Side-chain swaps in an antibody against a bacterial Trm112 family protein

The target is a bacterial Trm112 family protein: MRCPVAVRYTDREDPGRLRLVKDSWLVCDDSQYKYPIRDGIPVMLPEEGEKWKDVAEDDLPVPPPPESSS

The starting antibody Fv, numbered sequentially along each chain, is: VH: EVKLEESGAELVRPGASVTLSCAASGYAFADGPIHWVKQPPVGGLEWIGTLSANRGEIAYNQNFKGRATLTADKSSSTAYMELRSLTSEDSAVYYCTRSGLGRDSSGSVYAKFYWGQGTSVTVSS VL: DIQMTQSPSSLSASLGGKVTITCQSSQDNIFYLGWYQHKPGKGPRLLIHYIDKLRPDIPSRFSGSGSGRDYSFSISNLEPEDTATYYCLQDEYDPLTFGAGTKLELK

The predicted pose of the binder on its target:
Amino acid sequence: MRCPVAVRYTDREDPGRLRLVKDSWLVCDDSQYKYPIRDGIPVMLPEEGEKWKDVAEDDLPVPPPPESSS
Amino acid sequence: EVKLEESGAELVRPGASVTLSCAASGYAFADGPIHWVKQPPVGGLEWIGTLSANRGEIAYNQNFKGRATLTADKSSSTAYMELRSLTSEDSAVYYCTRSGLGRDSSGSVYAKFYWGQGTSVTVSS
Amino acid sequence: DIQMTQSPSSLSASLGGKVTITCQSSQDNIFYLGWYQHKPGKGPRLLIHYIDKLRPDIPSRFSGSGSGRDYSFSISNLEPEDTATYYCLQDEYDPLTFGAGTKLELK
Repeated sequence: MRCPVAVRYTDREDPGRLRLVKDSWLVCDDSQYKYPIRDGIPVMLPEEGEKWKDVAEDDLPVPPPPESSS
Repeated sequence: EVKLEESGAELVRPGASVTLSCAASGYAFADGPIHWVKQPPVGGLEWIGTLSANRGEIAYNQNFKGRATLTADKSSSTAYMELRSLTSEDSAVYYCTRSGLGRDSSGSVYAKFYWGQGTSVTVSS
Repeated sequence: DIQMTQSPSSLSASLGGKVTITCQSSQDNIFYLGWYQHKPGKGPRLLIHYIDKLRPDIPSRFSGSGSGRDYSFSISNLEPEDTATYYCLQDEYDPLTFGAGTKLELK
């Protein structure tokens, strides 16, 4: 499983690696995108990653907030 | 700061081939894929193909299949596009563009594109 | 391949006015949709990315919106420098595809 933004916009060998953080988030160091894991399912949508991009890793809420209407 | 410098204007005969170059400076060549785009004198922009040199991946627009070849020389940070079997329909301005991930002044990562100035190709009728 | 159907092909508008340009994609789920300004002799300039995110240093009179397959781009308070051709671009799937362009002319 890879960060879609990093795979799209980098040409590195092995791009978009994800780290599990707080048992609830997948974090990409290439893009700063953070993807919540909700009910055991990673939400790998670019808009979710963009929403949390600038939230510091230590400040990520646990559990991830439910999907809200925008 | 990143610059993409494209090769100079070309005047060529029908049936010939042309090779255009796109040299990058101020930017690691392998940081993002390279795209080539055609701007005909009339009509809109048309994507030709994309080269991801480090991953060894190339995609071509089917309209250019068999006529376009994308390559790169990593040591000189230069991408190339060869276009073969030229006709008057190939007279256009050709752009190279690169995508990448950058950082703003606050350290936030964002997607970005850099565009060359374009290379004019004229195929005599 | 994803097709981007852009309309209108040309516009004529008054200084200070507002214009809206649309693109329709042939496929749902395009998030990587951008709007470019293109002037003769220059490379295209990205104004908006991710449907509605304004690029740094681009004035707020430029805006974007969209969902599903329908995307809109607007310029308010039109200025003479806005004379250009505008394109939508999807950059989510290969091949990259542009709308056909909208030529904006100010009176």

All structures and binding outcomes here come from prediction, and none has been measured.

Relative to the starting design, which is the first parent, heavy R103P with heavy S108P is predicted to disfavor complex formation. Both lie in CDR-H3. Heavy Arg103 only grazes the target, but heavy Ser108 hydrogen-bonds to target Lys53 and Asp54. Proline at 108 has no hydroxyl and rests against target Glu50 instead, while heavy Asp31 and Gly107 lose backbone bonds. The prolines may constrain the loop unhelpfully, and the parent stays.

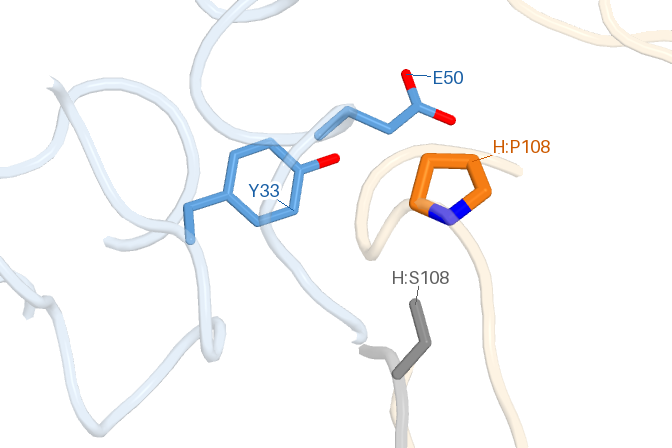
Heavy S108P near target Tyr33 and Glu50, with the old binder laid onto the new pose; old side chains are gray, new ones orange and target residues blue. Each close-up shows one of several predicted models, with close polar atoms joined by dashes; the text counts only contacts that most of the models share.

Judged against the parent, the mutant with heavy R55L and S108A has a far looser predicted hold. In the parent, heavy Arg55 reaches from CDR-H2 to the backbone of target Val7 and Thr10 and lies against Pro15. Neither leucine nor alanine can form side-chain hydrogen bonds, so two polar anchors probably go at once, though the model finds no reliable pose to confirm this.

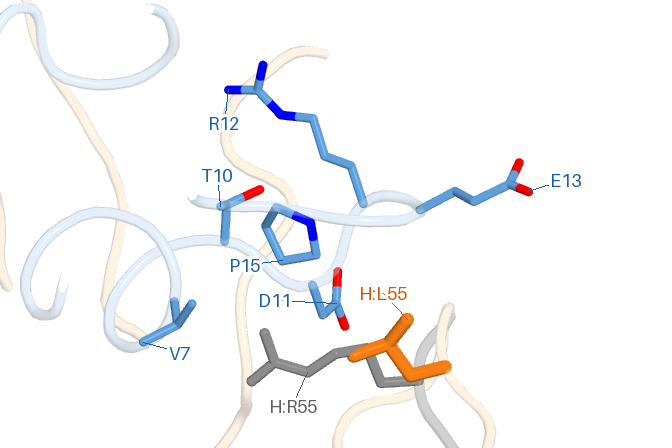
Heavy R55L with target Val7, Thr10, Asp11, Arg12 and Pro15.

Carrying heavy S99G and S108T, the binder is expected to bind worse than the parent. Heavy Ser99 sits against target Tyr9, and glycine removes that side chain. Threonine keeps a hydroxyl at 108 but adds a branch that could misalign it. The mutant's placement is uncertain, so either swap could be responsible.

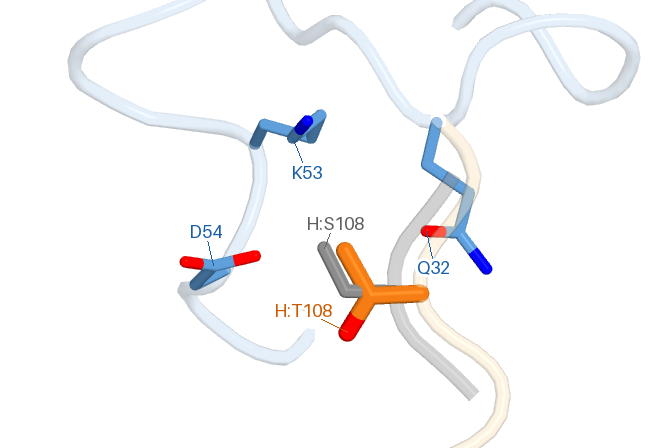
Heavy S108T with target Gln32, Lys53 and Asp54.

Heavy L101Y with heavy R103L strongly disfavors the modelled complex relative to the parent. Heavy Leu101, in CDR-H3, nestles among target Tyr9, Thr10, Asp30 and Ser31. A rigid aromatic ring may fit this space poorly, and the swap at 103 also removes a charge. No dependable pose emerges.

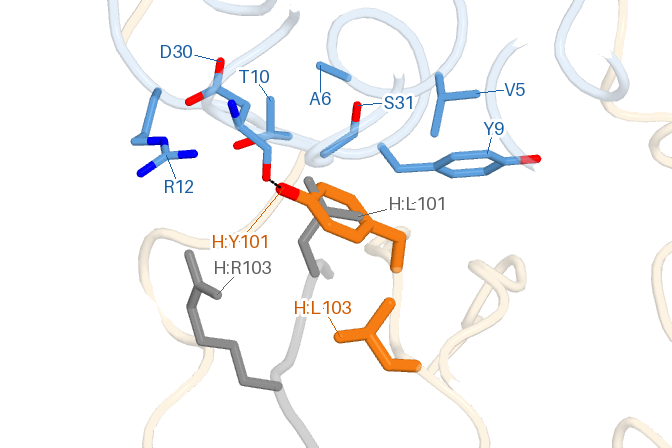
Heavy L101Y and R103L with target residues including Tyr9, Thr10, Asp30 and Ser31.

With heavy R55T and L101A, the predicted hold is much looser than the parent's. Threonine is probably too short to reach the target backbone as arginine does, and alanine offers little of leucine's packing surface. The pose is again unresolved, but setbacks with both a larger and a smaller residue at 101 hint that shape matters there.

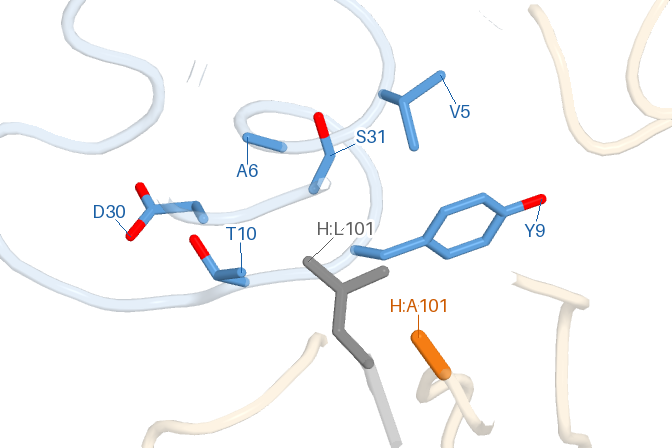
Heavy L101A laid onto the earlier design's pose, with target residues including Tyr9, Thr10, Asp30 and Ser31.

Bearing heavy G32S and N54R, the antibody is predicted to bind far worse than the parent. Heavy Gly32, in CDR-H1, skims target residues 9 to 11, while heavy Asn54 lies against target Asp11 and bonds to it through the main chain. Arginine might seem a natural partner for aspartate, but its bulk may disturb this close fit. The mutant cannot be placed with confidence.

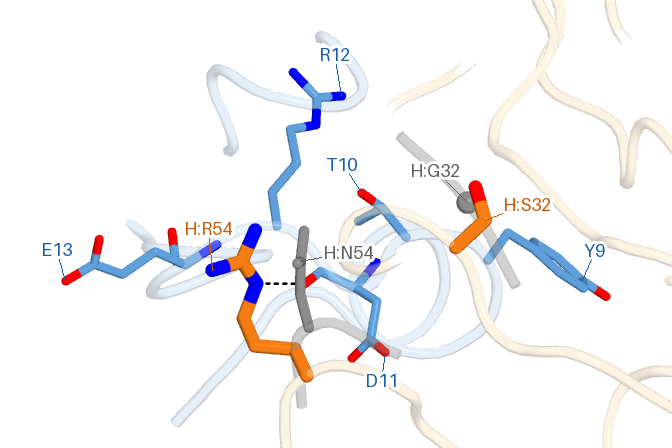
Heavy N54R and G32S with target Tyr9 through Glu13.

Relative to the parent, heavy G32S and S108R with light Y50K and L96F seem to disfavor the computed complex. Heavy Arg108 forms a salt bridge to target Asp54 in place of serine's hydrogen bonds, light Lys50 adds one to target Glu50, and light Phe96 meets target Arg8. Heavy Arg55 also pairs with target Asp11, although light Asp91 loses its backbone bond to target Arg8. The new charge pairs may not repay the cost of shedding water and fixing long side chains. The parent stays.

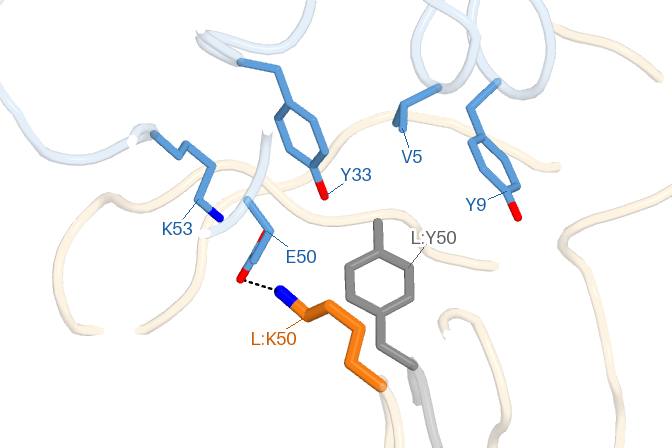
Light Y50K with target residues including Tyr33, Glu50 and Lys53.

The mutant with heavy V109Y and light F31I has a far weaker modelled grip than the parent. Heavy Val109 fits against target Ser31 and Gln32, with its backbone bonded to target Gln32 and Lys53. Light Phe31, in CDR-L1, covers target Pro46 and Glu47. Tyrosine may crowd the valine's site, but without a trustworthy pose the two swaps cannot be separated.

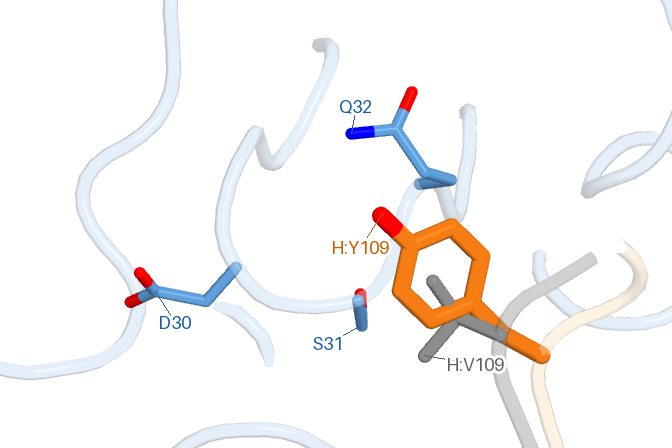
Heavy V109Y with target Asp30, Ser31 and Gln32.

Carrying heavy V109G and A111M, the binder is predicted to bind worse than the parent. Glycine keeps the backbone bond to target Lys53 but gives up valine's contacts with target Ser31 and Gln32, and heavy Gly107 and Ser108 each lose a hydrogen bond. Methionine touches target Tyr9 just as alanine does. Heavy Arg103 picks up target Gln32, apparently without making up the loss. Valine's compact branch may help seat this part of the loop.

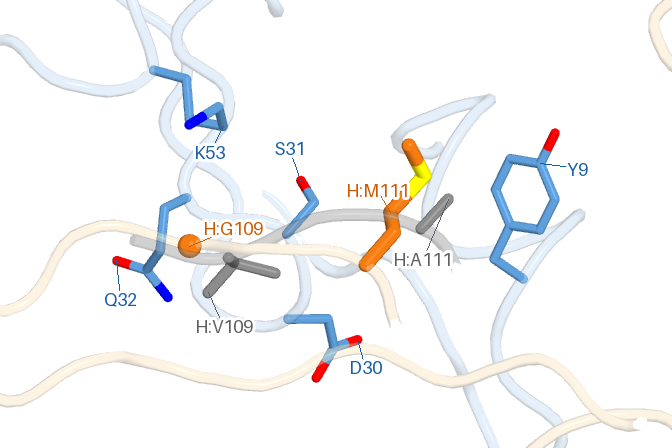
Heavy V109G and A111M with target Tyr9, Asp30, Ser31, Gln32 and Lys53.

Light D91S with light E92D seems to leave predicted complex formation about where the parent has it. In CDR-L3, serine gives up the salt bridge from light Asp91 to target Arg8 but keeps the backbone bond and a hydrogen bond to target Tyr9. Light Asp92 adds a backbone bond to Arg8, and heavy Arg55 gains a salt bridge to target Asp11. The original charge pair thus appears replaceable, but the swaps are not kept.

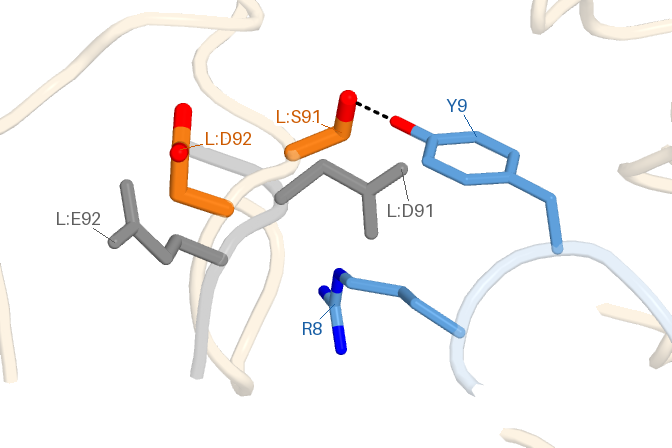
Light D91S and E92D with target Arg8 and Tyr9.

Judged against the parent, the mutant with light Y32F and L96W has a firmer predicted hold. Without its hydroxyl, the ring at light 32 still meets target Val5, Arg8 and Pro46 and now reaches Tyr9. Light His49, a framework residue, packs and hydrogen-bonds with target Tyr9, and light Lys53 settles against target Glu50. A less polar ring may suit this patch, while light Trp96, which makes no lasting target contact, could act indirectly. This mutant becomes the parent.

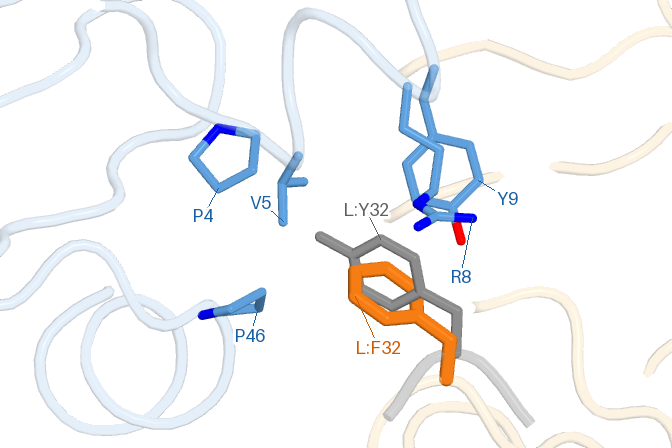
Light Y32F with target Pro4, Val5, Arg8, Tyr9 and Pro46.

With light F31G and D91E, the antibody is expected to bind like the new parent. Glycine abandons nearly all of the ring's contact with target Pro46, Glu47 and Glu50, while glutamate preserves the backbone bond to target Arg8. Other contacts shift both ways: heavy Leu101 gains a backbone bond to target Tyr9, and light His49 loses its hydrogen bond to that residue. The ring at light 31 appears dispensable in this setting, and the parent stays.

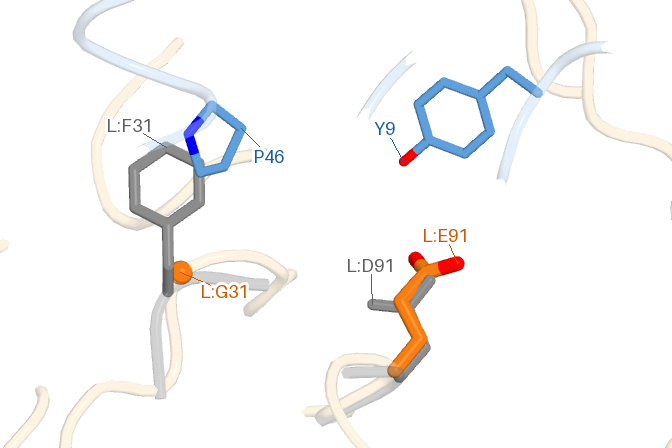
Light F31G and D91E with target Tyr9 and Pro46, the old binder laid onto the new pose.

Relative to the parent, heavy S52G with light F31P is predicted to disfavor the complex. Heavy position 52 only brushes target Asp11 before and after, and the proline merely skims target Glu47. Heavy Ser99 leaves target Tyr9 as heavy Gly100 gains a backbone bond to it. Since losing light Phe31 is tolerated in the preceding mutant, proline's rigidity or the added flexibility at heavy 52 is a likelier cause than the missing ring.

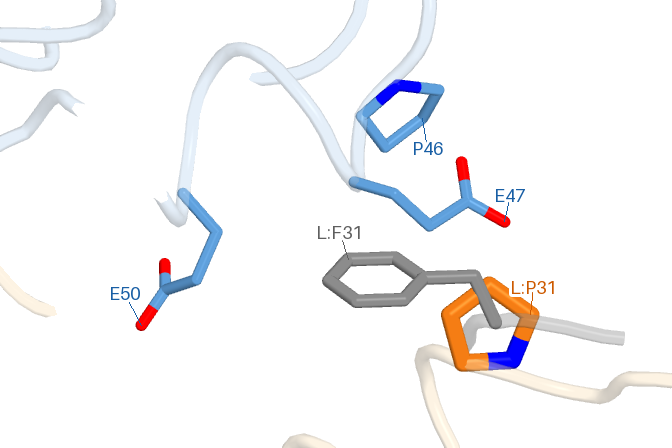
Light F31P with target Pro46, Glu47 and Glu50.

Combining heavy G32T, A53K and F113L with light F31M gives a much looser computed hold than the parent's. The swaps at heavy 32 and 53 put larger side chains beside target Asp11, to which heavy Ala53 bonds through its backbone. The swap at 113 takes an aromatic partner from target Tyr9. Crowding and lost packing are both plausible, but no credible pose is available to decide.

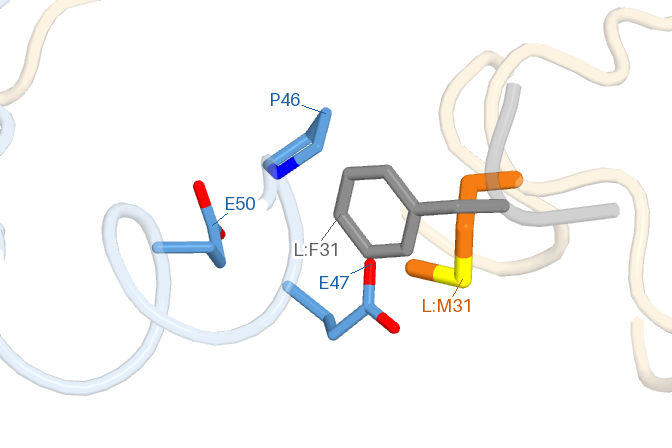
Light F31M with target Pro46, Glu47 and Glu50.

Carrying heavy F29Y, D31A and S52A and light I30S, the binder is predicted to bind better than the parent. Heavy Phe29 has no stable target contact, whereas tyrosine's hydroxyl reaches the backbone of target Asp29. Heavy Ala31 loses contact with target Arg12 but keeps the main-chain bond to Asp11, and heavy Ala52 now packs against that aspartate. Light Ser30 just grazes target Glu47. The new bond, closer packing and removal of a negative charge near Asp11 may all contribute. All four swaps pass into the new parent.

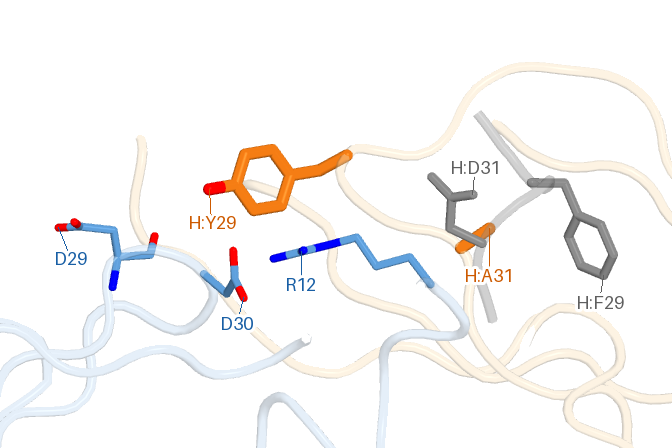
Heavy D31A and F29Y with target Arg12, Asp29 and Asp30.

Relative to that parent, heavy A31Y with heavy G102S seems to favor the modelled complex. Tyrosine makes the same backbone bond to target Asp11 as alanine, position 102 stays clear of the target, and heavy Leu101 loses contact with target Thr10. The contacts do not explain the gain, although serine could steady CDR-H3. Both swaps are carried forward.

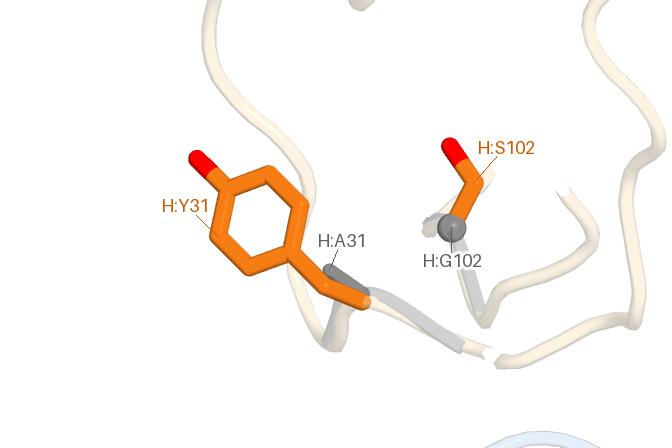
Heavy A31Y and G102S, with no target residue close enough to be drawn.

Judged against the parent, the mutant with heavy R55H, G100S, L101M and F113S has a far looser predicted hold. Histidine retains contact with target Asp11 and Pro15 but loses arginine's bonds to the backbone of target Val7 and Thr10. Heavy Ser113 no longer meets target Tyr9, while heavy Met101 still does and heavy Ser100 only brushes it. Heavy Tyr29 and Gly107 also lose hydrogen bonds. The losses at 55 and 113 are the likeliest causes, and the parent stays.

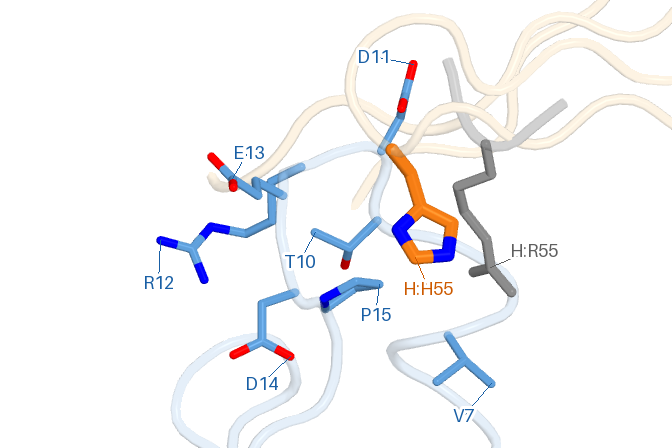
Heavy R55H with target Val7 and Thr10 through Pro15.

The best design carries heavy F29Y, D31Y, S52A and G102S with light I30S, Y32F and L96W. It is predicted to bind far better than the start, with a confidently modelled interface.

Its sequence is: VH: EVKLEESGAELVRPGASVTLSCAASGYAYAYGPIHWVKQPPVGGLEWIGTLAANRGEIAYNQNFKGRATLTADKSSSTAYMELRSLTSEDSAVYYCTRSGLSRDSSGSVYAKFYWGQGTSVTVSS VL: DIQMTQSPSSLSASLGGKVTITCQSSQDNSFFLGWYQHKPGKGPRLLIHYIDKLRPDIPSRFSGSGSGRDYSFSISNLEPEDTATYYCLQDEYDPWTFGAGTKLELK

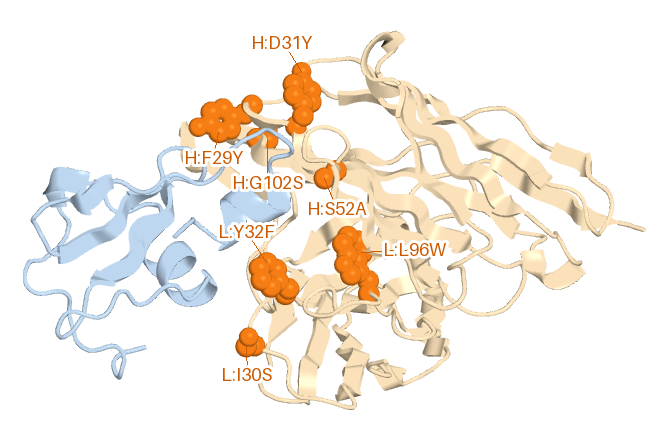
The final complex, with the target pale blue, the binder pale orange and side chains that differ from the start as orange spheres.

The predictions favor a binder that encloses target Tyr9 with heavy Pro33, Ser99, Leu101, Ala111 and Phe113 and light His49, keeping leucine at 101 and an aromatic ring at 113. They favor main-chain bonds to target Asp11 from heavy 31, 53 and 54, with small residues at heavy 32, 52 and 53. Heavy 55 appears to need arginine's reach to the target backbone, and a tyrosine at heavy 29 can bond to the backbone of target Asp29 and Asp30. Compact heavy Ser108 and Val109 suit target Gln32, Lys53 and Asp54, and a nonpolar ring at light 32 suits target Arg8 and Pro46. Light 31 and 91 look more forgiving.

The predictions discourage new prolines in the binding loops, added bulk at heavy 32, 53 and 54, reshaping heavy 101 or 109, and relying on extra salt bridges. Because every mutant combines swaps, these preferences for individual positions remain inferences.